The target is an N-acetyltransferase domain-containing protein from Clostridiaceae.

Target sequence: MMYSHIRKTIPIYEKINPIKLMHLSKTFGRICKISFTCQIFTKTSCNNWIFKYKANNTLYITISFYDKCTEPYPYIVIDDFVFPENLRKQKLDEKILRIIINHVQYLDFEMLIFNINQKFHIGLCKKNGFKQIGIHKMIVSLKPKFIQNIKPI

Starting minibinder: MTDEEINRLVAKYIEKAKANGGKYTFYVSKIGDMSDEDKSRFLMAWQKAAIENGIELLTIDTYPP

Folding the sequences together gives this model.
Amino acid sequence: MMYSHIRKTIPIYEKINPIKLMHLSKTFGRICKISFTCQIFTKTSCNNWIFKYKANNTLYITISFYDKCTEPYPYIVIDDFVFPENLRKQKLDEKILRIIINHVQYLDFEMLIFNINQKFHIGLCKKNGFKQIGIHKMIVSLKPKFIQNIKPI
Amino acid sequence: MTDEEINRLVAKYIEKAKANGGKYTFYVSKIGDMSDEDKSRFLMAWQKAAIENGIELLTIDTYPP
Repeated sequence: MMYSHIRKTIPIYEKINPIKLMHLSKTFGRICKISFTCQIFTKTSCNNWIFKYKANNTLYITISFYDKCTEPYPYIVIDDFVFPENLRKQKLDEKILRIIINHVQYLDFEMLIFNINQKFHIGLCKKNGFKQIGIHKMIVSLKPKFIQNIKPI
Repeated sequence: MTDEEINRLVAKYIEKAKANGGKYTFYVSKIGDMSDEDKSRFLMAWQKAAIENGIELLTIDTYPP
């Protein structure tokens, strides 16, 4: 934002163990009782990793990790979170989101952003402490609880 | 695996990505009997090499058919 506030960053490959994130596909498969594949993408100008977990056209999740020096903090985005109704009735969407949060909360990222594109996302995110920051975006802090309770610094 | 072996493997897949318009999909299971530690070293070296070679998109798939 300001010239003096361009952040020092490190390459994303030094912050993320991609194999550990890739193995979430096995956890998702065990929970949903269907095999997931995981594709990993990088757009190197964005200093990112993108993980696409897919079981089929009605069940897929995309999680992206960013650390750009021109942005105020390193952040994670859930770009896709698509669950068929039968799995949502079993609360598997809730279980999967909690698992994602538990895995990423100890990474050196400050915020988790959920891109809202389905009605059920809003209630799901609110249950997990997300706050709305736009029509299609909700956010939650990944910092330790005491930092989350200190509103302005 | 040695650093030289990892670098040789990375160079192989970077060249395949260049030949395929900056994209390459491979299945991690096809890297043989690499430990999870060596797989992590490979993927980290691969992104570093993609940055160094100006590759804007690089793909890896974990579960081949």

All structures and binding effects described here are computed predictions, not measurements.

Trial 1 makes the binder mutations S40Q and E56D, and the variant is predicted to bind about as tightly as the starting design. In helix 2, Q40 rests against target N17 where serine made a hydrogen bond. In strand 2, the shorter D56 trades a hydrogen bond to target S45 for bonds to the backbone of T44 and S45, and touches K43. Binder Q47 also loses its bond to the target's N48 backbone. Gains and losses may cancel, and the start remains the working design.

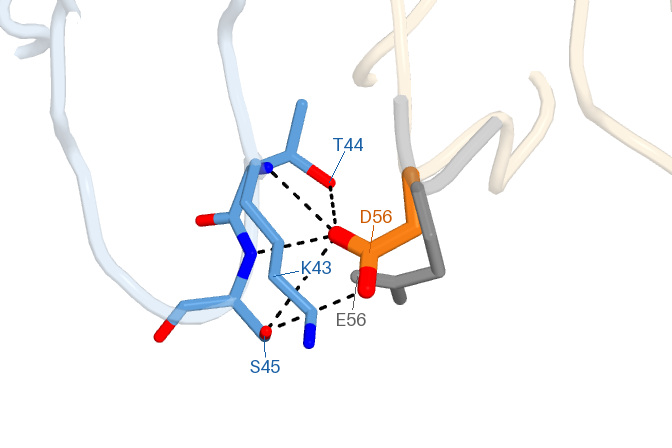
E56D beside target K43, T44 and S45, with the old side chain gray, the new one orange and target residues blue. In every panel, a dashed line is a polar contact in that particular model; the text follows the consensus of the predictions, so the two can differ.

Trial 2 evaluates K39L with K48R; the computed verdict is inconsequential. L39 lies against target I19 as lysine did, suggesting that either hydrocarbon chain can serve there. R48 only grazes target Y13, against which K48 packed, while binder D36 gains a hydrogen bond to target H23. Neither mutation is kept.

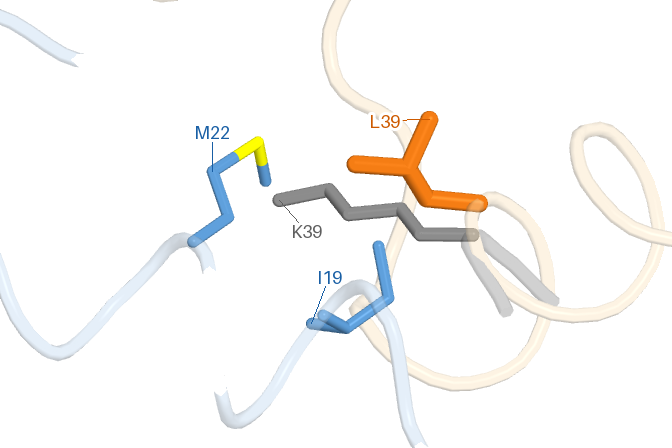
K39L with target I19 and M22.

In trial 3, A50E and I60H make predicted binding weaker. A50 lay at the fringe of target T44, while I60 paired backbones with target I40 and packed against it. The variant cannot be placed reliably on the target. A more polar ring may suit I40 poorly, or the new charge may interfere, but the two cannot be separated. Both are dropped.

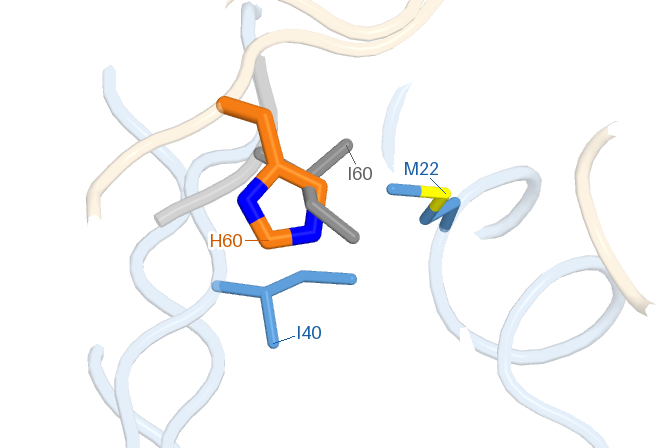
I60H with target M22 and I40.

Trial 4 introduces E56Q and L57F, and the modelled complex is about as tight as the working design's. Q56 gives up the hydrogen bond to target S45, while the larger F57 settles against target T42, which leucine hardly reached. Further along, binder L58 gains contact with target F41, but I60 loses its backbone pairing and Y63 leaves target T37. The strand seems to redistribute its contacts without net gain, and the working design stays.

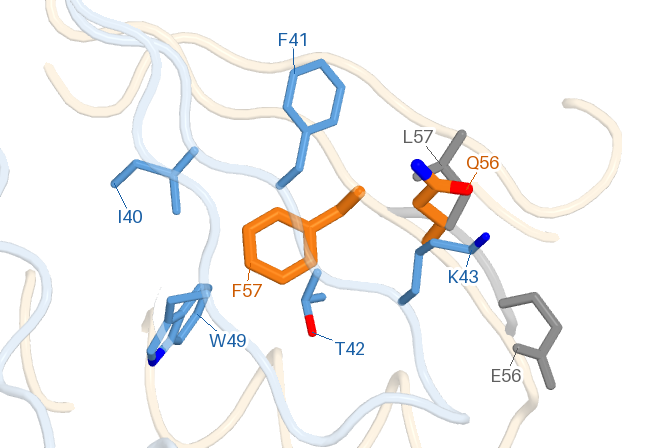
L57F and E56Q near target F41, T42 and K43, with the old binder overlaid on the new pose.

Trial 5 tests Q47E with I55L; the predicted effect is negligible. E47 keeps glutamine's packing on target Y13 and W49 and its hydrogen bond to T42, but loses the bonds to the Y13 and N48 backbone, as expected without an amide donor. L55 retains a bond to target T44 through its main chain, which either side chain allows. Neither is carried forward.

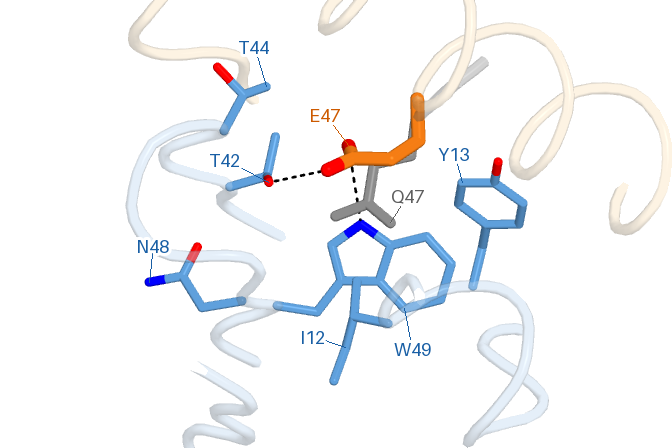
Q47E among target Y13, T42, N48 and W49.

In trial 6, K48R and Y63W leave computed binding essentially unchanged. R48 packs on target Y13 as lysine did, and W63 takes over tyrosine's contact with target T37. Both swaps conserve chemical character, and the extra bulk apparently adds little. The working design is unchanged.

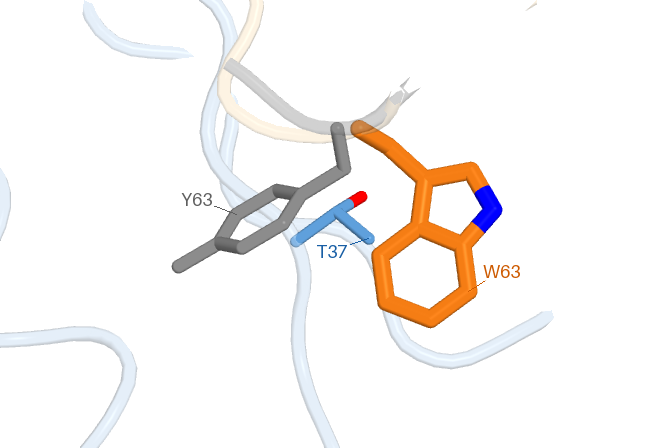
Y63W beside target T37, with the old binder overlaid on the new pose.

Trial 7 combines Q47A and A50V, and the variant is predicted to bind far less tightly. No trustworthy pose emerges. Alanine cannot reproduce Q47's hydrogen bonds or its reach to target Y13 and W49, a plausible cause, although the bulkier V50 near target T44 could contribute. Both are discarded.

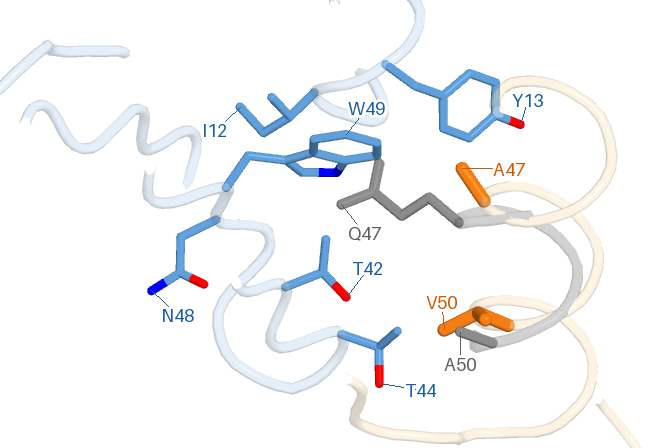
Q47A and A50V near target Y13, T42, T44 and W49.

Trial 8 evaluates G32S with M44R; the computed verdict is strongly beneficial. M44 simply packed on target Y13. R44 keeps that contact, adds P18, and hydrogen bonds to the backbone of Y13 and I16, a natural role for a guanidinium group facing carbonyl oxygens. The pose shifts: binder D61 now pairs backbones with target C38, while I60's pairing with target I40 is among the contacts lost. Loop position 32 has no steady target contact before or after, so arginine is the likelier source of the gain, though it is not tested alone. This variant becomes the working design.

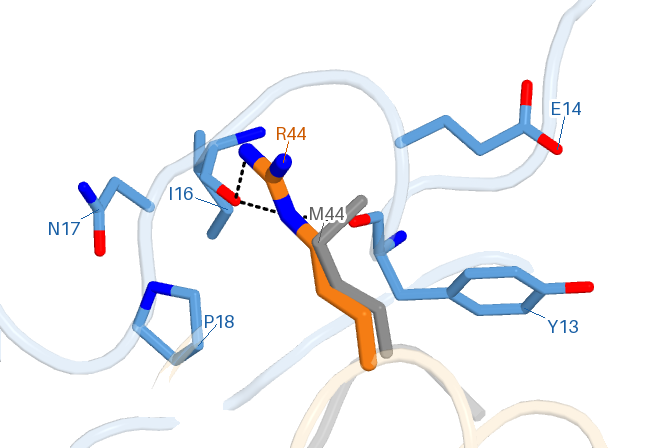
M44R with target Y13, I16 and P18.

In trial 9, K39I and S40R make predicted binding much weaker. I39 still meets target I19, but R40 only brushes N17 and I19, losing serine's hydrogen bond. The pose moves, and binder R44 exchanges its backbone bonds for a salt bridge with target E14. Arginine may be too large for position 40, and the salt bridge appears to be poor compensation. Neither mutation is kept.

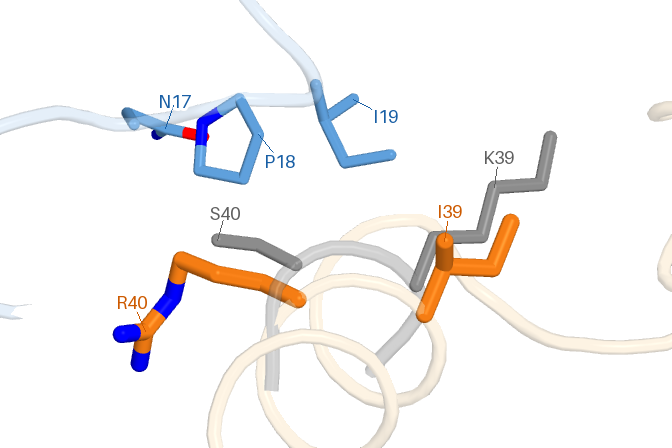
S40R and K39I beside target N17, P18 and I19.

Trial 10 makes S40N and R44L, and the modelled complex is far weaker than the working design's. N40 keeps contact with target I19 but not the bond to N17. L44 touches only target P18, and its hydrocarbon side chain cannot replace arginine's hydrogen bonds. Binder Q47 also loses its hold on target Y13 and its bond to W49. This fits an anchoring role for R44, though S40N may share the cost. Both are rejected.

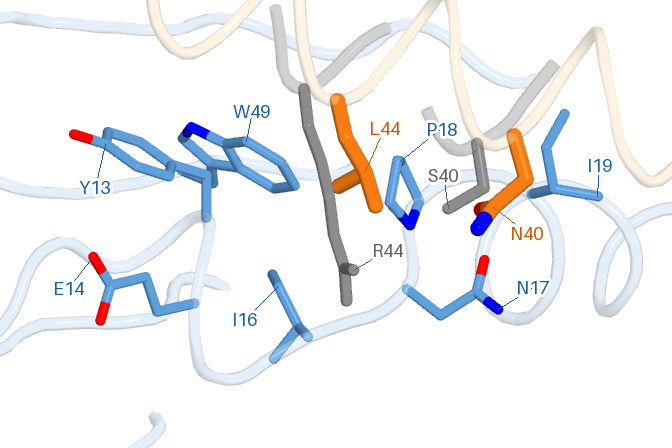
R44L and S40N with target Y13, I16, N17, P18 and I19.

Trial 11 tests N7D with L58T; the predicted verdict is beneficial. Position 7, in helix 1, has no steady contact with the target in either form. T58 gives up leucine's packing on target Q39 and only skims I40 and F41, while binder Q47 loses a hydrogen bond to target T42. The contacts do not explain the gain, though threonine's preference for strands might help. Both mutations enter the working design.

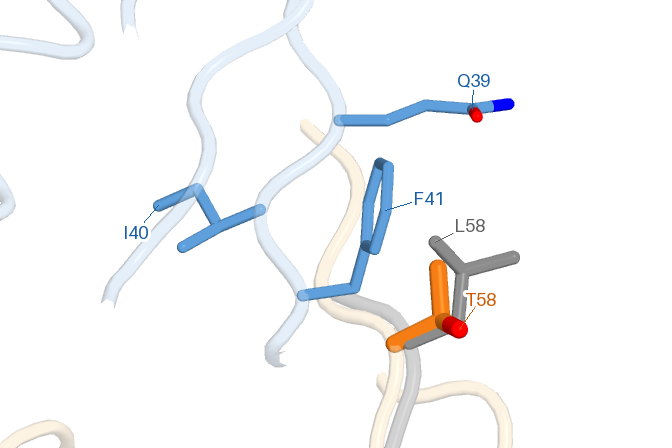
L58T beside target Q39, I40 and F41.

In trial 12, S40A and D61A make little difference to computed binding. A40 keeps contact with target I19 without the bond to N17. A61 loses aspartate's hydrogen bonds to target S25 and the C38 backbone, but retains the main-chain pairing with C38 and packing on M22. Binder T62 gains a bond to target T37, which may compensate. The working design stands.

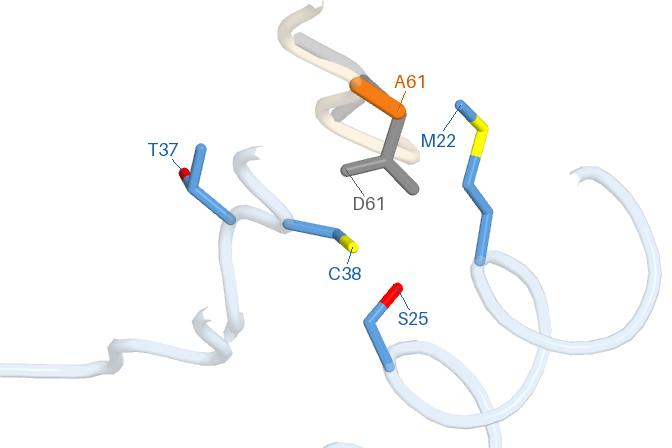
D61A with target M22, S25, T37 and C38.

Trial 13 pairs S40A with Q47R, and the variant is predicted to bind much less tightly. The binder adopts a different pose, with R47 against target T44 instead of Y13 and W49, and A40 against target K8. Since S40A was tolerated in trial 12, the likelier cause is that the long, positive arginine does not fit glutamine's site. Both are dropped.

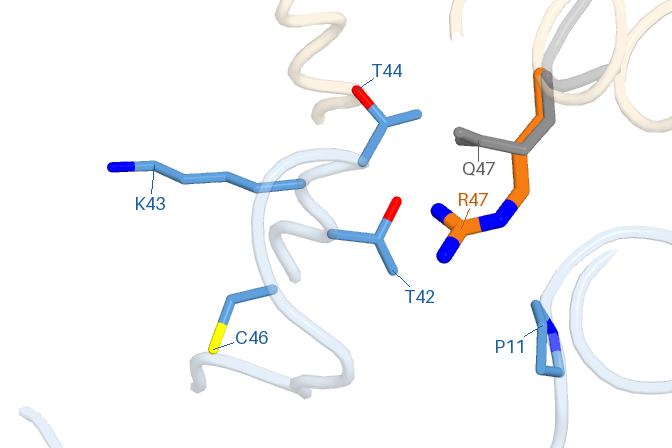
Q47R near target T42, K43 and T44, with the old binder overlaid on the new pose.

Trial 14 evaluates the reversions R44M and T58L; the computed verdict is strongly detrimental. L58 packs on target Q39 and F41, but M44 reaches only P18, without the backbone bonds to Y13 and I16. Binder Q47 again slips off target Y13, and D61 loses its bond to target S25. As in trial 10, removing arginine accompanies a large loss, though undoing T58 may add to it. Neither reversion is kept.

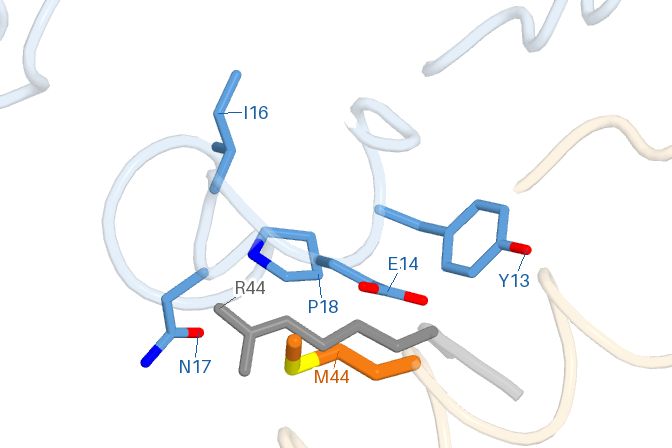
R44M with target Y13, I16 and P18.

In trial 15, K12Y and D61A make predicted binding far weaker. Neither residue at position 12 contacts the target steadily. A61 sheds the same side-chain bonds to target S25 and C38 as in trial 12, this time without the new bond from binder T62. That difference may matter, but the contacts do not account well for so large a drop. The working design is retained.

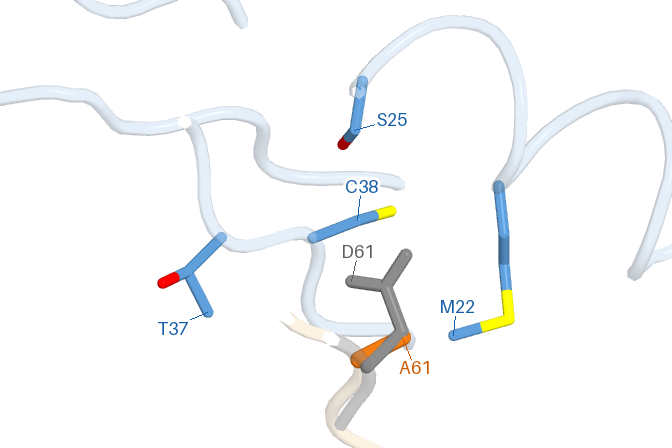
D61A beside target M22, S25 and C38.

Trial 16 introduces Q47E and Y63S, and the modelled complex is much weaker than the working design's. No dependable pose is found. Serine removes the ring that lay against target K26, and glutamate adds a charge beside target Y13 and W49. Q47E was tolerated in trial 5, which casts suspicion on Y63S, but that was before the pose shifted, so either could be responsible. Both are discarded.

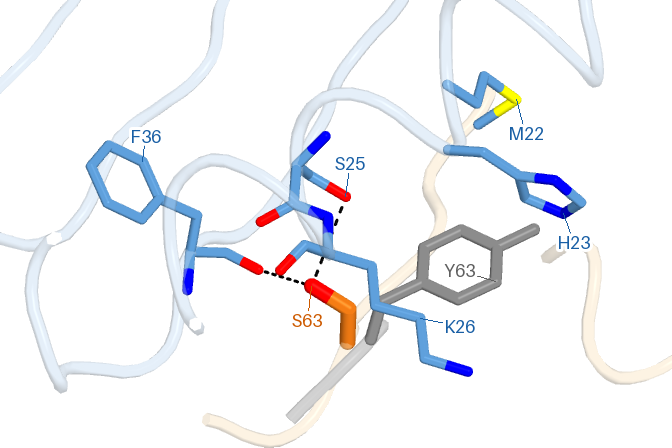
Y63S near target M22, S25 and K26.

Trial 17 tests K12Y with S40A; the predicted effect is negligible. Y12 has no steady target contact, A40 packs on target I19 without bonding to N17, and binder T59 gains contact with target I40. The N17 bond again looks dispensable. K12Y and D61A are thus each tolerated alongside S40A, suggesting that the loss in trial 15 depends on the combination. Neither mutation is adopted.

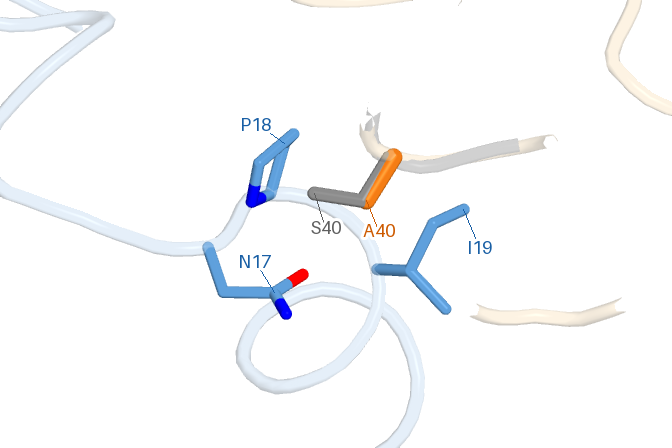
S40A with target N17, P18 and I19.

The best design overall comes from trial 11. It carries N7D, G32S, M44R and L58T, has a confidently modelled interface, and is predicted to bind far better than the start.

Final sequence: MTDEEIDRLVAKYIEKAKANGGKYTFYVSKISDMSDEDKSRFLRAWQKAAIENGIELTTIDTYPP

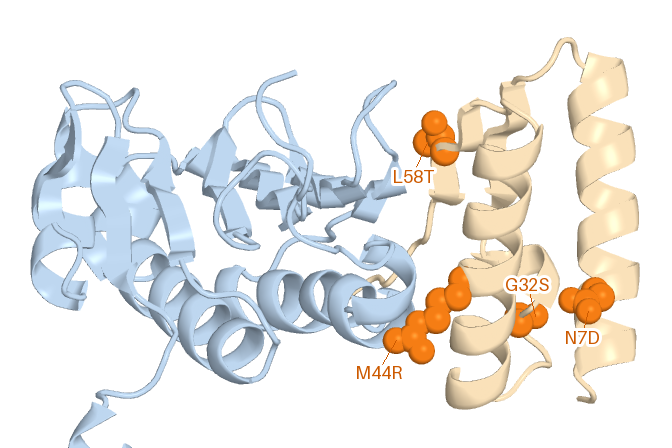
The final complex, with the target pale blue, the binder pale orange and side chains that differ from the start as orange spheres.

The predictions favor a binder whose helix 2 covers the target surface from Y13 to I19. Arginine is preferred at binder position 44, where it packs on target Y13 and bonds to the Y13 and I16 backbone. Glutamine suits position 47, against target Y13 and W49, with K48 and I51 adding cover over Y13. Binder D36, K39 and L43 pack around target I19, and position 40 does well with a small serine or alanine.

Along the target's strand, the models favor backbone pairing from binder T59 to target I40 and from binder D61 to target C38, with threonine at 58. Aspartate is the safer choice at 61, where it also bonds to target S25. Binder V28 covers target M22, and an aromatic ring at 63 is worth keeping against target K26.

With the caveat that every mutation came in a pair, the predictions argue against leucine or methionine at 44, alanine or arginine at 47, arginine at 40 and serine at 63. They also disfavor A50E with I60H, and K12Y with D61A.